A tryptophan sits on a strand of the cyclophilin TM1367-like domain-containing protein, offering a broad, flat ring to any partner. It shares the site with a second tryptophan, a tyrosine, several charged residues and loops containing proline. All structures and effects on binding described here are computed, and none has been measured.

The target sequence is: MRTQPGRPTQPGQPTPPTRIRISWPAGHLTAALDDTPTTRALAGELPLVSTARTWGEEVYFDTGTRVPRETDARQVVEPGTVAFWTDGDAPALPYGPTPLSRGTECRLASPCNIVGRIDGDPRHLATVRDGDPVRVELLTSP

The starting design, a helical minibinder of 87 residues with no reliably predicted position on the target, is: MKKVIKVLDKILEEIEKNFKKEKGKMTEEGAEEYRETKKWMVNQMLDFLKENPDLSEEEKIEFLLQQKKPMKFLLDKVVRRYKKKNQ

Structure prediction before any mutation:
Amino acid sequence: MRTQPGRPTQPGQPTPPTRIRISWPAGHLTAALDDTPTTRALAGELPLVSTARTWGEEVYFDTGTRVPRETDARQVVEPGTVAFWTDGDAPALPYGPTPLSRGTECRLASPCNIVGRIDGDPRHLATVRDGDPVRVELLTSP
Amino acid sequence: MKKVIKVLDKILEEIEKNFKKEKGKMTEEGAEEYRETKKWMVNQMLDFLKENPDLSEEEKIEFLLQQKKPMKFLLDKVVRRYKKKNQ
Repeated sequence: MRTQPGRPTQPGQPTPPTRIRISWPAGHLTAALDDTPTTRALAGELPLVSTARTWGEEVYFDTGTRVPRETDARQVVEPGTVAFWTDGDAPALPYGPTPLSRGTECRLASPCNIVGRIDGDPRHLATVRDGDPVRVELLTSP
Repeated sequence: MKKVIKVLDKILEEIEKNFKKEKGKMTEEGAEEYRETKKWMVNQMLDFLKENPDLSEEEKIEFLLQQKKPMKFLLDKVVRRYKKKNQ
């Protein structure tokens, strides 16, 4: 059977992952987002400015994005995970132990949708101060 | 067990005090959402304690105390979202 004529794209070729920049007064980092219902909703609201909050070795900030919890939501994650805390409409960016952690784990306040990973060293988030302005924007590769 | 309940009760008293302070700044819809959010958060805390019976009493107390910051975040979000115009 011949393939369907007239399709302009090649089926099975992955699109580039959505990439974002997260910036605060002392620095910035970038992240690659998975293609999930949460990331589609969040990306549609970028660019955004919010106020960072810290909670142990985690940064979170509110958005206007409301999405349901996804079936693969997790509470214990690796440092550098980009999570979305659906209870607070908030990206959560753990980089080490939180006040709920047992040992060295990254434990979020509740199960969060997993939406991506920070590029490079997530320990740069340690420079975020509670109350810092935070900006999130799409990175569109030329 | 009794210390855990006392900590939870104190947290709930703090939430109620904040509600009384903030309710006049919100619409009626906001006041209802605040109450529902409080109810939901309490249920989440109780579910966590039930699902983690191996935690010591001190670990359970620490869990409850560490919920205060994210709980305040959620409740403040409700107050902001439902703020009466001309605040």

Each step makes a substitution in the current lead, the best design up to that point. The first, E62V in the binder's third helix, leaves the ranking about the same. The design with Glu62 has no settled placement, and Val62 makes no consistent contact with the target. Exchanging a charge for a small hydrophobic group brings no evident benefit here, so the starting design remains the current lead.

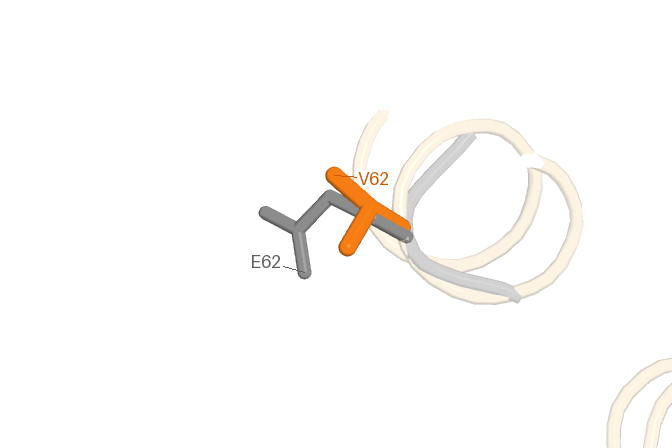
E62V, with the old binder laid onto the new pose, the old side chain gray and the new one orange; target residues, blue in these close-ups, are too distant to appear here. Each close-up shows one of several predicted models, with close polar atoms joined by dashes; the text counts only contacts that most of the models share.

K77I, farther along the same helix, is expected to leave affinity essentially unchanged. Neither the flexible, positive lysine nor the branched, nonpolar isoleucine yields a dependable model of the complex, so there are no trustworthy contacts to compare. The binder keeps Lys77.

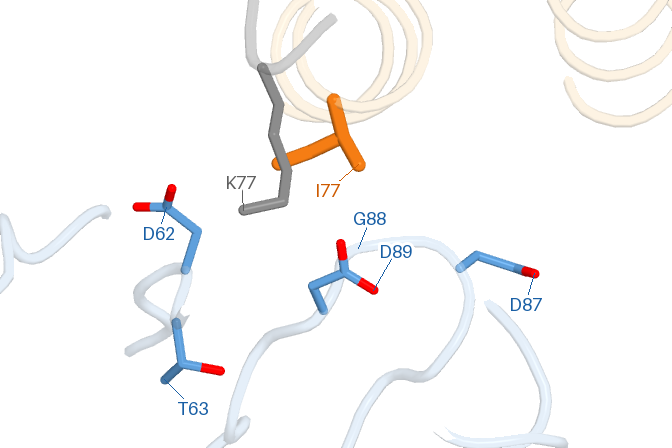
K77I with target residues Asp62, Thr63, Asp87, Gly88 and Asp89.

The next step, L74A in the third helix, is predicted to boost binding. The binder, previously without a defined position, now settles with Ala74 just brushing the target's Trp85, Asp87 and Gly88. Since alanine offers little surface of its own, the likely benefit is clearance: a methyl group may let the helix approach a loop that leucine holds at a distance. L74A is carried forward.

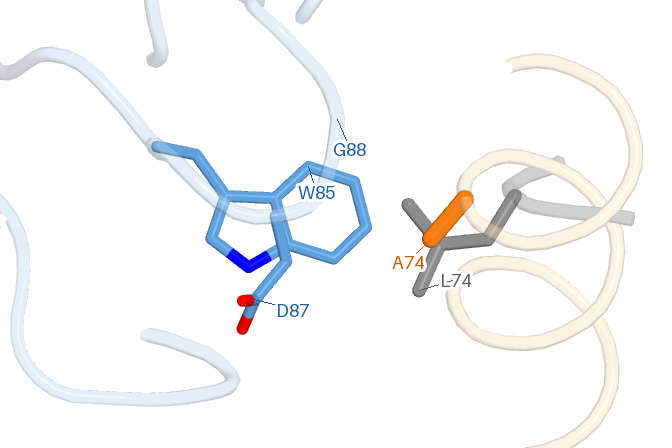
L74A with target residues Trp85, Asp87 and Gly88.

With Q66A, also in the third helix, the modelled interaction stays about as strong. The binder's Gln66 hydrogen-bonds through its backbone to target Trp55 and rests against target Pro99, and alanine preserves both contacts. The glutamine amide therefore seems dispensable, as is reasonable for a hydrogen bond made by the main chain. The current lead retains Gln66.

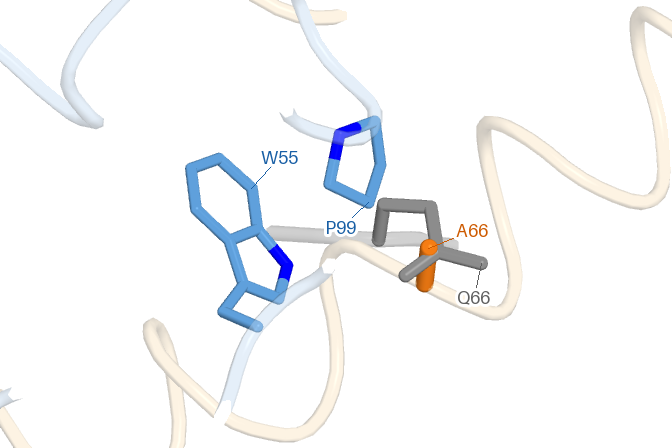
Q66A beside the target's Trp55 and Pro99.

A74Q is expected to reduce affinity sharply. The light contact of binder Ala74 with the target's Trp85, Asp87 and Gly88 gives way to a complex that can no longer be placed with confidence. Polar glutamine and nonpolar leucine both leave the pose uncertain, which points to size as their shared difficulty. Ala74 stays.

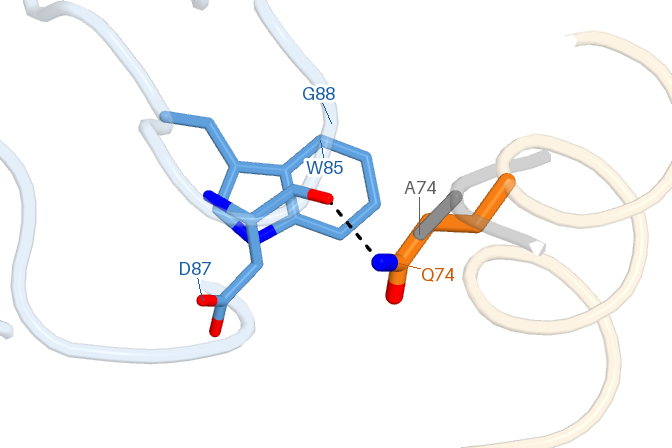
A74Q near Trp85, Asp87 and Gly88 of the target.

Q66L ranks lower than the current lead. Leucine maintains the backbone hydrogen bond to target Trp55 and the contact with target Pro99, while the binder's Trp40 and Met41 gain packing against the target's Pro111 and Trp85, respectively. These contacts do not explain the decline. Given that glutamine and alanine are both tolerated, leucine's branched bulk may fit awkwardly. The substitution is dropped.

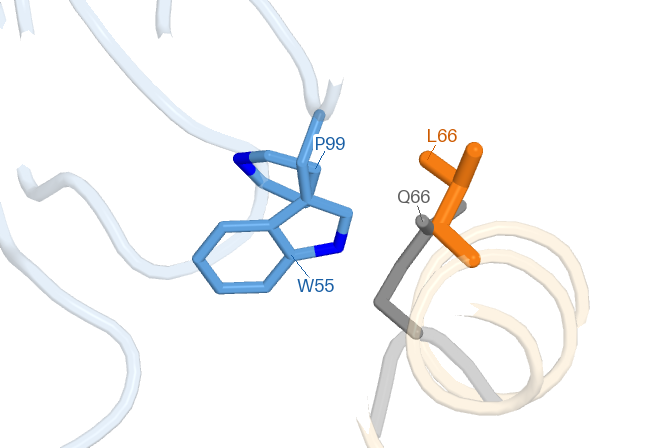
Q66L with target residues Trp55 and Pro99.

Near the end of the third helix, R81Q is predicted to diminish binding. The binder's Arg81 forms a salt bridge with target Asp89 and lies against target Arg66, despite their like charges. With glutamine, the placement of the binder becomes uncertain. A neutral side chain removes any repulsion from Arg66, but losing the salt bridge apparently costs more, and arginine is retained.

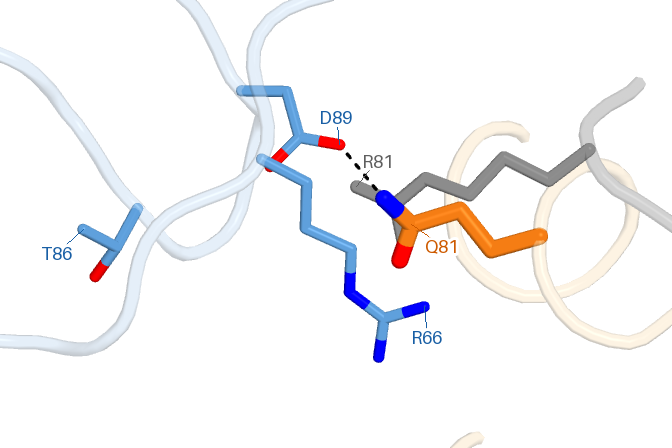
R81Q with the target's Arg66, Thr86 and Asp89.

With F73W, in the middle of the third helix, the modelled interaction gets much stronger. Binder Phe73 nestles among the target's Arg53, Tyr60, Asp62, Trp85, Gly88 and Ala90. Tryptophan keeps most of these neighbours, exchanges Ala90 for Phe61 and adds a hydrogen bond to the backbone of Gly88. Its larger ring probably fills the site better, and its ring NH supplies a donor that phenylalanine lacks.

Elsewhere, binder Trp40 gains contact with target Pro111, binder Lys77 meets target Gly88, and binder Arg81 hydrogen-bonds to the backbone of target Asp87. A salt bridge from binder Glu33 to target Arg66 disappears, as does a hydrogen bond from Lys77 to the backbone of target Thr63. The current lead becomes F73W/L74A.

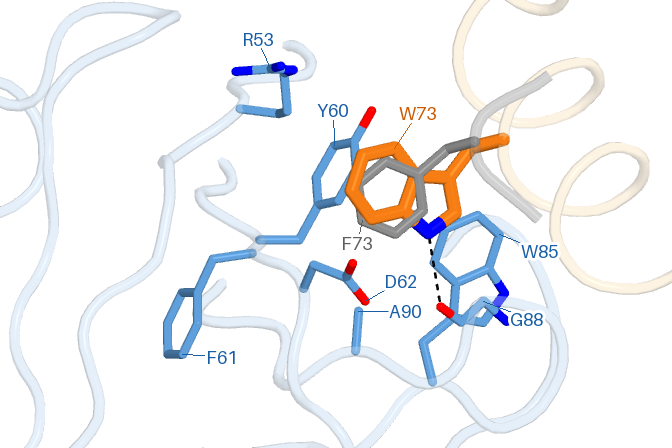
F73W among target residues Arg53, Tyr60, Phe61, Asp62, Trp85, Gly88 and Ala90.

R81K ranks far lower. In the current lead, Arg81 reaches the backbone of the target's Thr86 and Asp87, pairs with its Asp89 and leans on its Arg66. The lysine variant has no reliable pose, although the charge is conserved. Arginine's flat guanidinium group can donate hydrogen bonds across a wide span, an arrangement that the shorter lysine probably cannot reproduce. Arg81 remains.

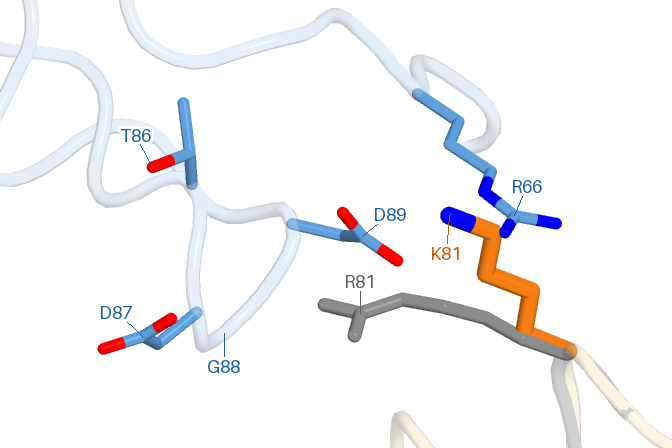
R81K, laid onto the earlier design's pose, with target residues Arg66, Thr86, Asp87, Gly88 and Asp89.

The step W73E is predicted to diminish binding greatly. It removes the binder ring that touches the target's Tyr60, Phe61 and Trp85 and hydrogen-bonds to its Gly88, and no convincing arrangement of the complex remains. Glutamate offers little nonpolar surface and would bring a negative charge near target Asp62, both plausible reasons for the loss. The current lead keeps Trp73.

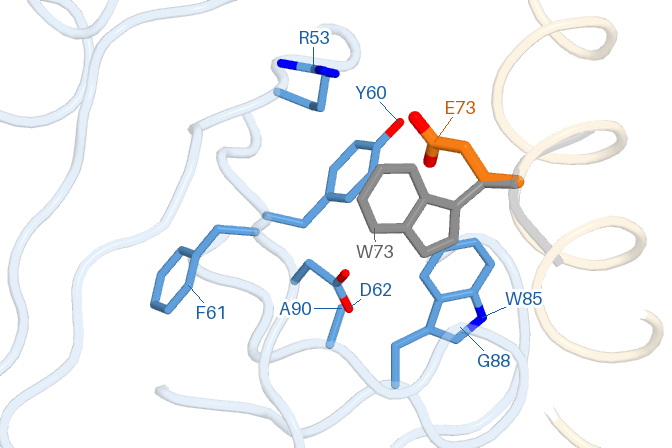
W73E, laid onto the earlier design's pose, with target residues including Tyr60, Phe61, Asp62, Trp85 and Gly88.

Q67I, in the third helix, is expected to reduce affinity by a wide margin. Binder Gln67 only grazes the target's Trp55, Pro99 and Leu100, whereas isoleucine presses against Trp55 and Leu100. Binder Lys77 also gains a salt bridge with target Asp89. These apparent gains leave the result unexplained, a reminder that added contact need not mean a better fit. The substitution is set aside.

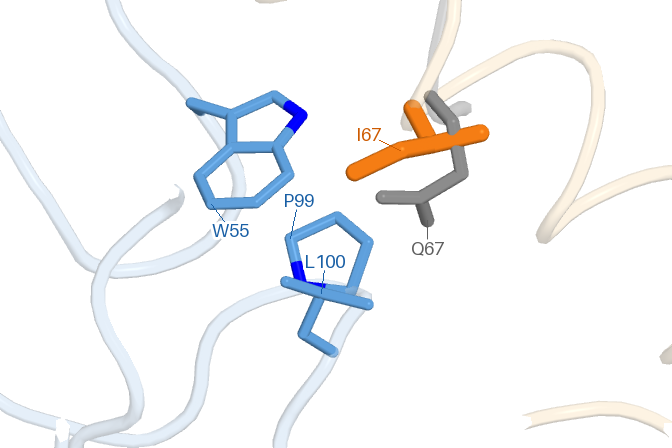
Q67I beside the target's Trp55, Pro99 and Leu100.

After Y82V, toward the binder's C-terminus, the modelled interaction gets weaker. Tyr82 makes glancing contact with target Arg66, while valine has no persistent partner on the target. The neighbouring binder residue, Arg81, also loses its hydrogen bond to the backbone of target Asp87. Tyrosine may thus help indirectly, by positioning this end of the helix, and it is kept.

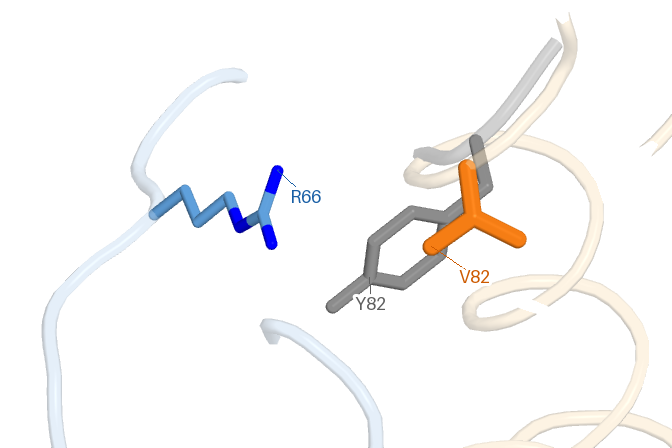
Y82V with target residue Arg66.

F63W, early in the third helix, ranks far lower than the current lead. Both the binder's Phe63 and its replacement lie against target Leu100. In the variant, binder Lys77 gains a hydrogen bond to the backbone of target Thr63 and a salt bridge with target Asp89. The contacts offer no clear cause, though changes so far along the helix suggest that the larger ring may shift how it sits. Phe63 is retained.

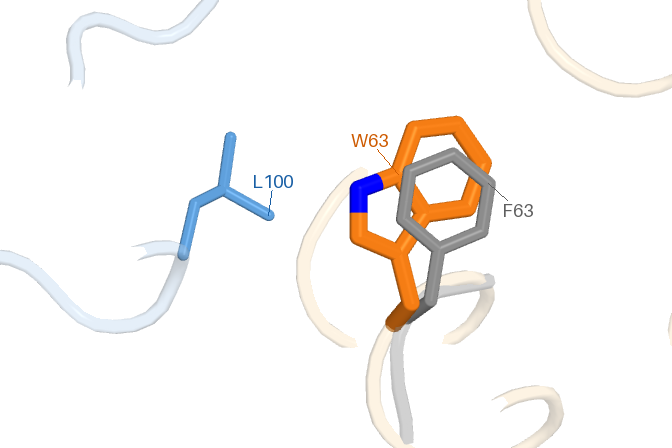
F63W, with the old binder laid onto the new pose, beside target Leu100.

At the same position, F63H is predicted to diminish binding severely. Histidine still touches target Leu100 and adds a hydrogen bond to the backbone of target Pro99. Binder Gln67 gains packing against Leu100, but binder Arg81 loses its bond to the backbone of target Asp87. With both a larger ring and a smaller, more polar one faring poorly, this loop seems to prefer the size and purely nonpolar ring of phenylalanine. The current lead is unchanged.

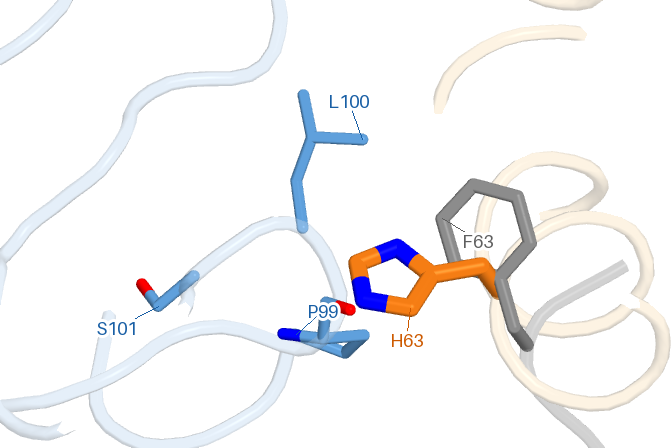
F63H with target residues Pro99, Leu100 and Ser101.

P70K, within the third helix, is expected to enhance affinity. Binder Pro70 contacts the target's Trp55, Trp85 and Ala109. Lysine preserves these contacts, reaches target Tyr60 and forms a salt bridge with target Glu58. In addition, the binder's Phe63 and Gln67 gain packing against the target's Pro99 and Leu100, respectively.

Lysine appears to suit this mixed surface because its hydrocarbon stem can lie along aromatic rings while its charged tip meets an acid. Replacing proline also restores a backbone NH, which may make the helix more regular, although this step cannot separate the two effects. The current lead is now P70K/F73W/L74A.

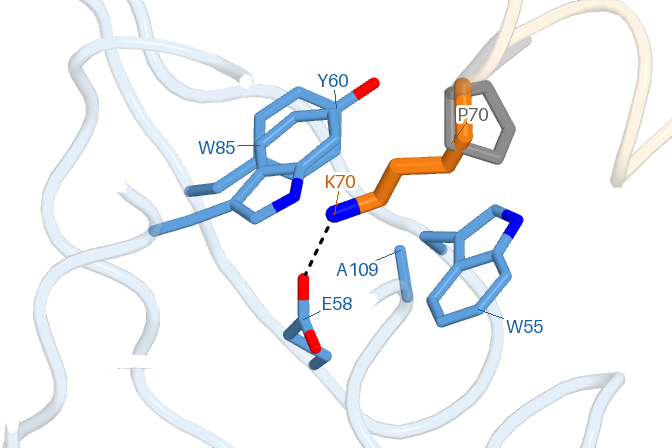
P70K among the target's Trp55, Glu58, Tyr60, Trp85 and Ala109.

In the binder's second helix, A31V leaves predicted binding about where it was. Neither alanine nor valine makes lasting contact with the target, so the extra nonpolar bulk presumably has nothing to engage across the interface. The substitution is not adopted.

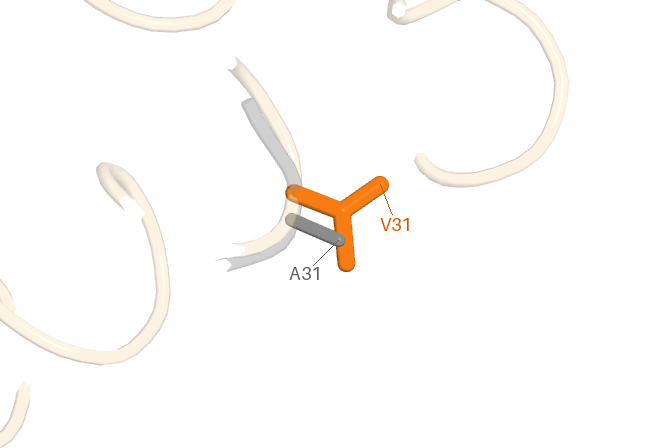
A31V, with no target residue near enough to be drawn.

With R81T, the modelled interaction gets weaker. Threonine still touches target Arg66, but gives up arginine's salt bridge with target Asp89 and its hydrogen bonds to the backbone of target Thr86 and Asp87. Binder Ala74 also loses contact with Asp87. Together with the glutamine and lysine variants, this suggests that the position needs reach, charge and hydrogen-bonding geometry in combination. Arg81 stays.

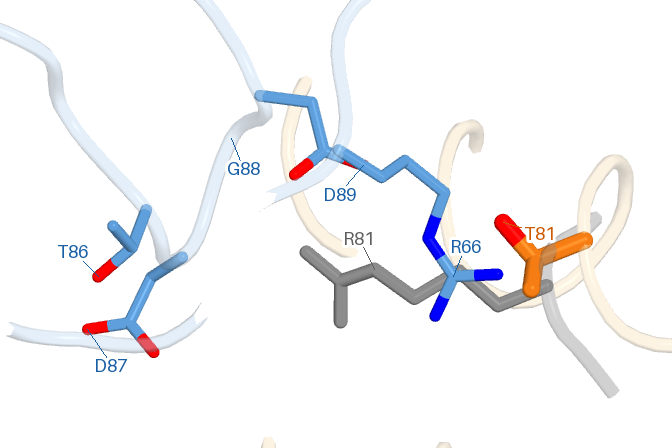
R81T with target residues Arg66, Thr86, Asp87, Gly88 and Asp89.

The best design overall is P70K/F73W/L74A, which ranks far higher than the start and has a confidently predicted interface. Its sequence is: MKKVIKVLDKILEEIEKNFKKEKGKMTEEGAEEYRETKKWMVNQMLDFLKENPDLSEEEKIEFLLQQKKKMKWALDKVVRRYKKKNQ

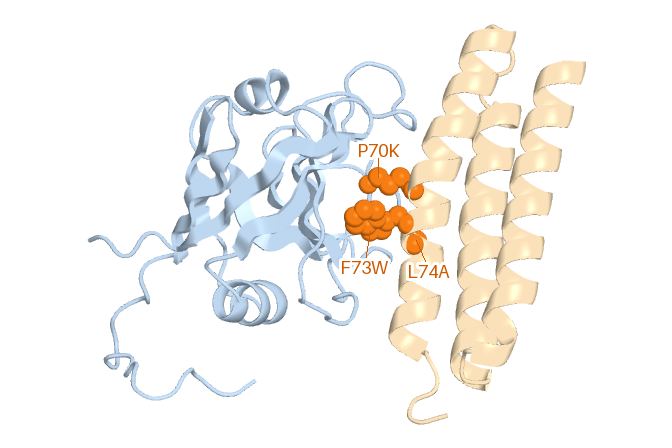
The whole final complex, with the target pale blue, the binder pale orange and the side chains that differ from the start shown as orange spheres.

Against this target, the predictions favor a helix that presents complementary side chains along one face. At its centre, binder position 73 does best with tryptophan, which lies among the target's Tyr60, Phe61 and Trp85 and hydrogen-bonds to the Gly88 backbone. Beside it, position 74 calls for a side chain as small as alanine. Position 70 favors a lysine that passes the target's aromatic rings to reach Glu58. Toward the ends of the helix, position 63 prefers phenylalanine against target Pro99 and Leu100, and position 81 prefers arginine, which engages both target Asp89 and the nearby loop backbone.

Other modelled contacts surround this core, though no substitution tests them in the final design. The binder's Lys77 and Arg80 pair with target Asp62, and its Lys69 with target Asp130. From the second helix and the following loop, binder Trp40, Gln44, Phe48 and Asn52 meet target residues including Pro111, Gln75, Leu100 and Arg102.

The predictions disfavor bulk at binder position 74, glutamate at 73, leucine at 66, isoleucine at 67 and valine in place of Tyr82. They also weigh against seemingly conservative exchanges, such as lysine for Arg81 or tryptophan or histidine for Phe63. What they favor is a side chain matched to its own patch of the target in size, shape and hydrogen bonding.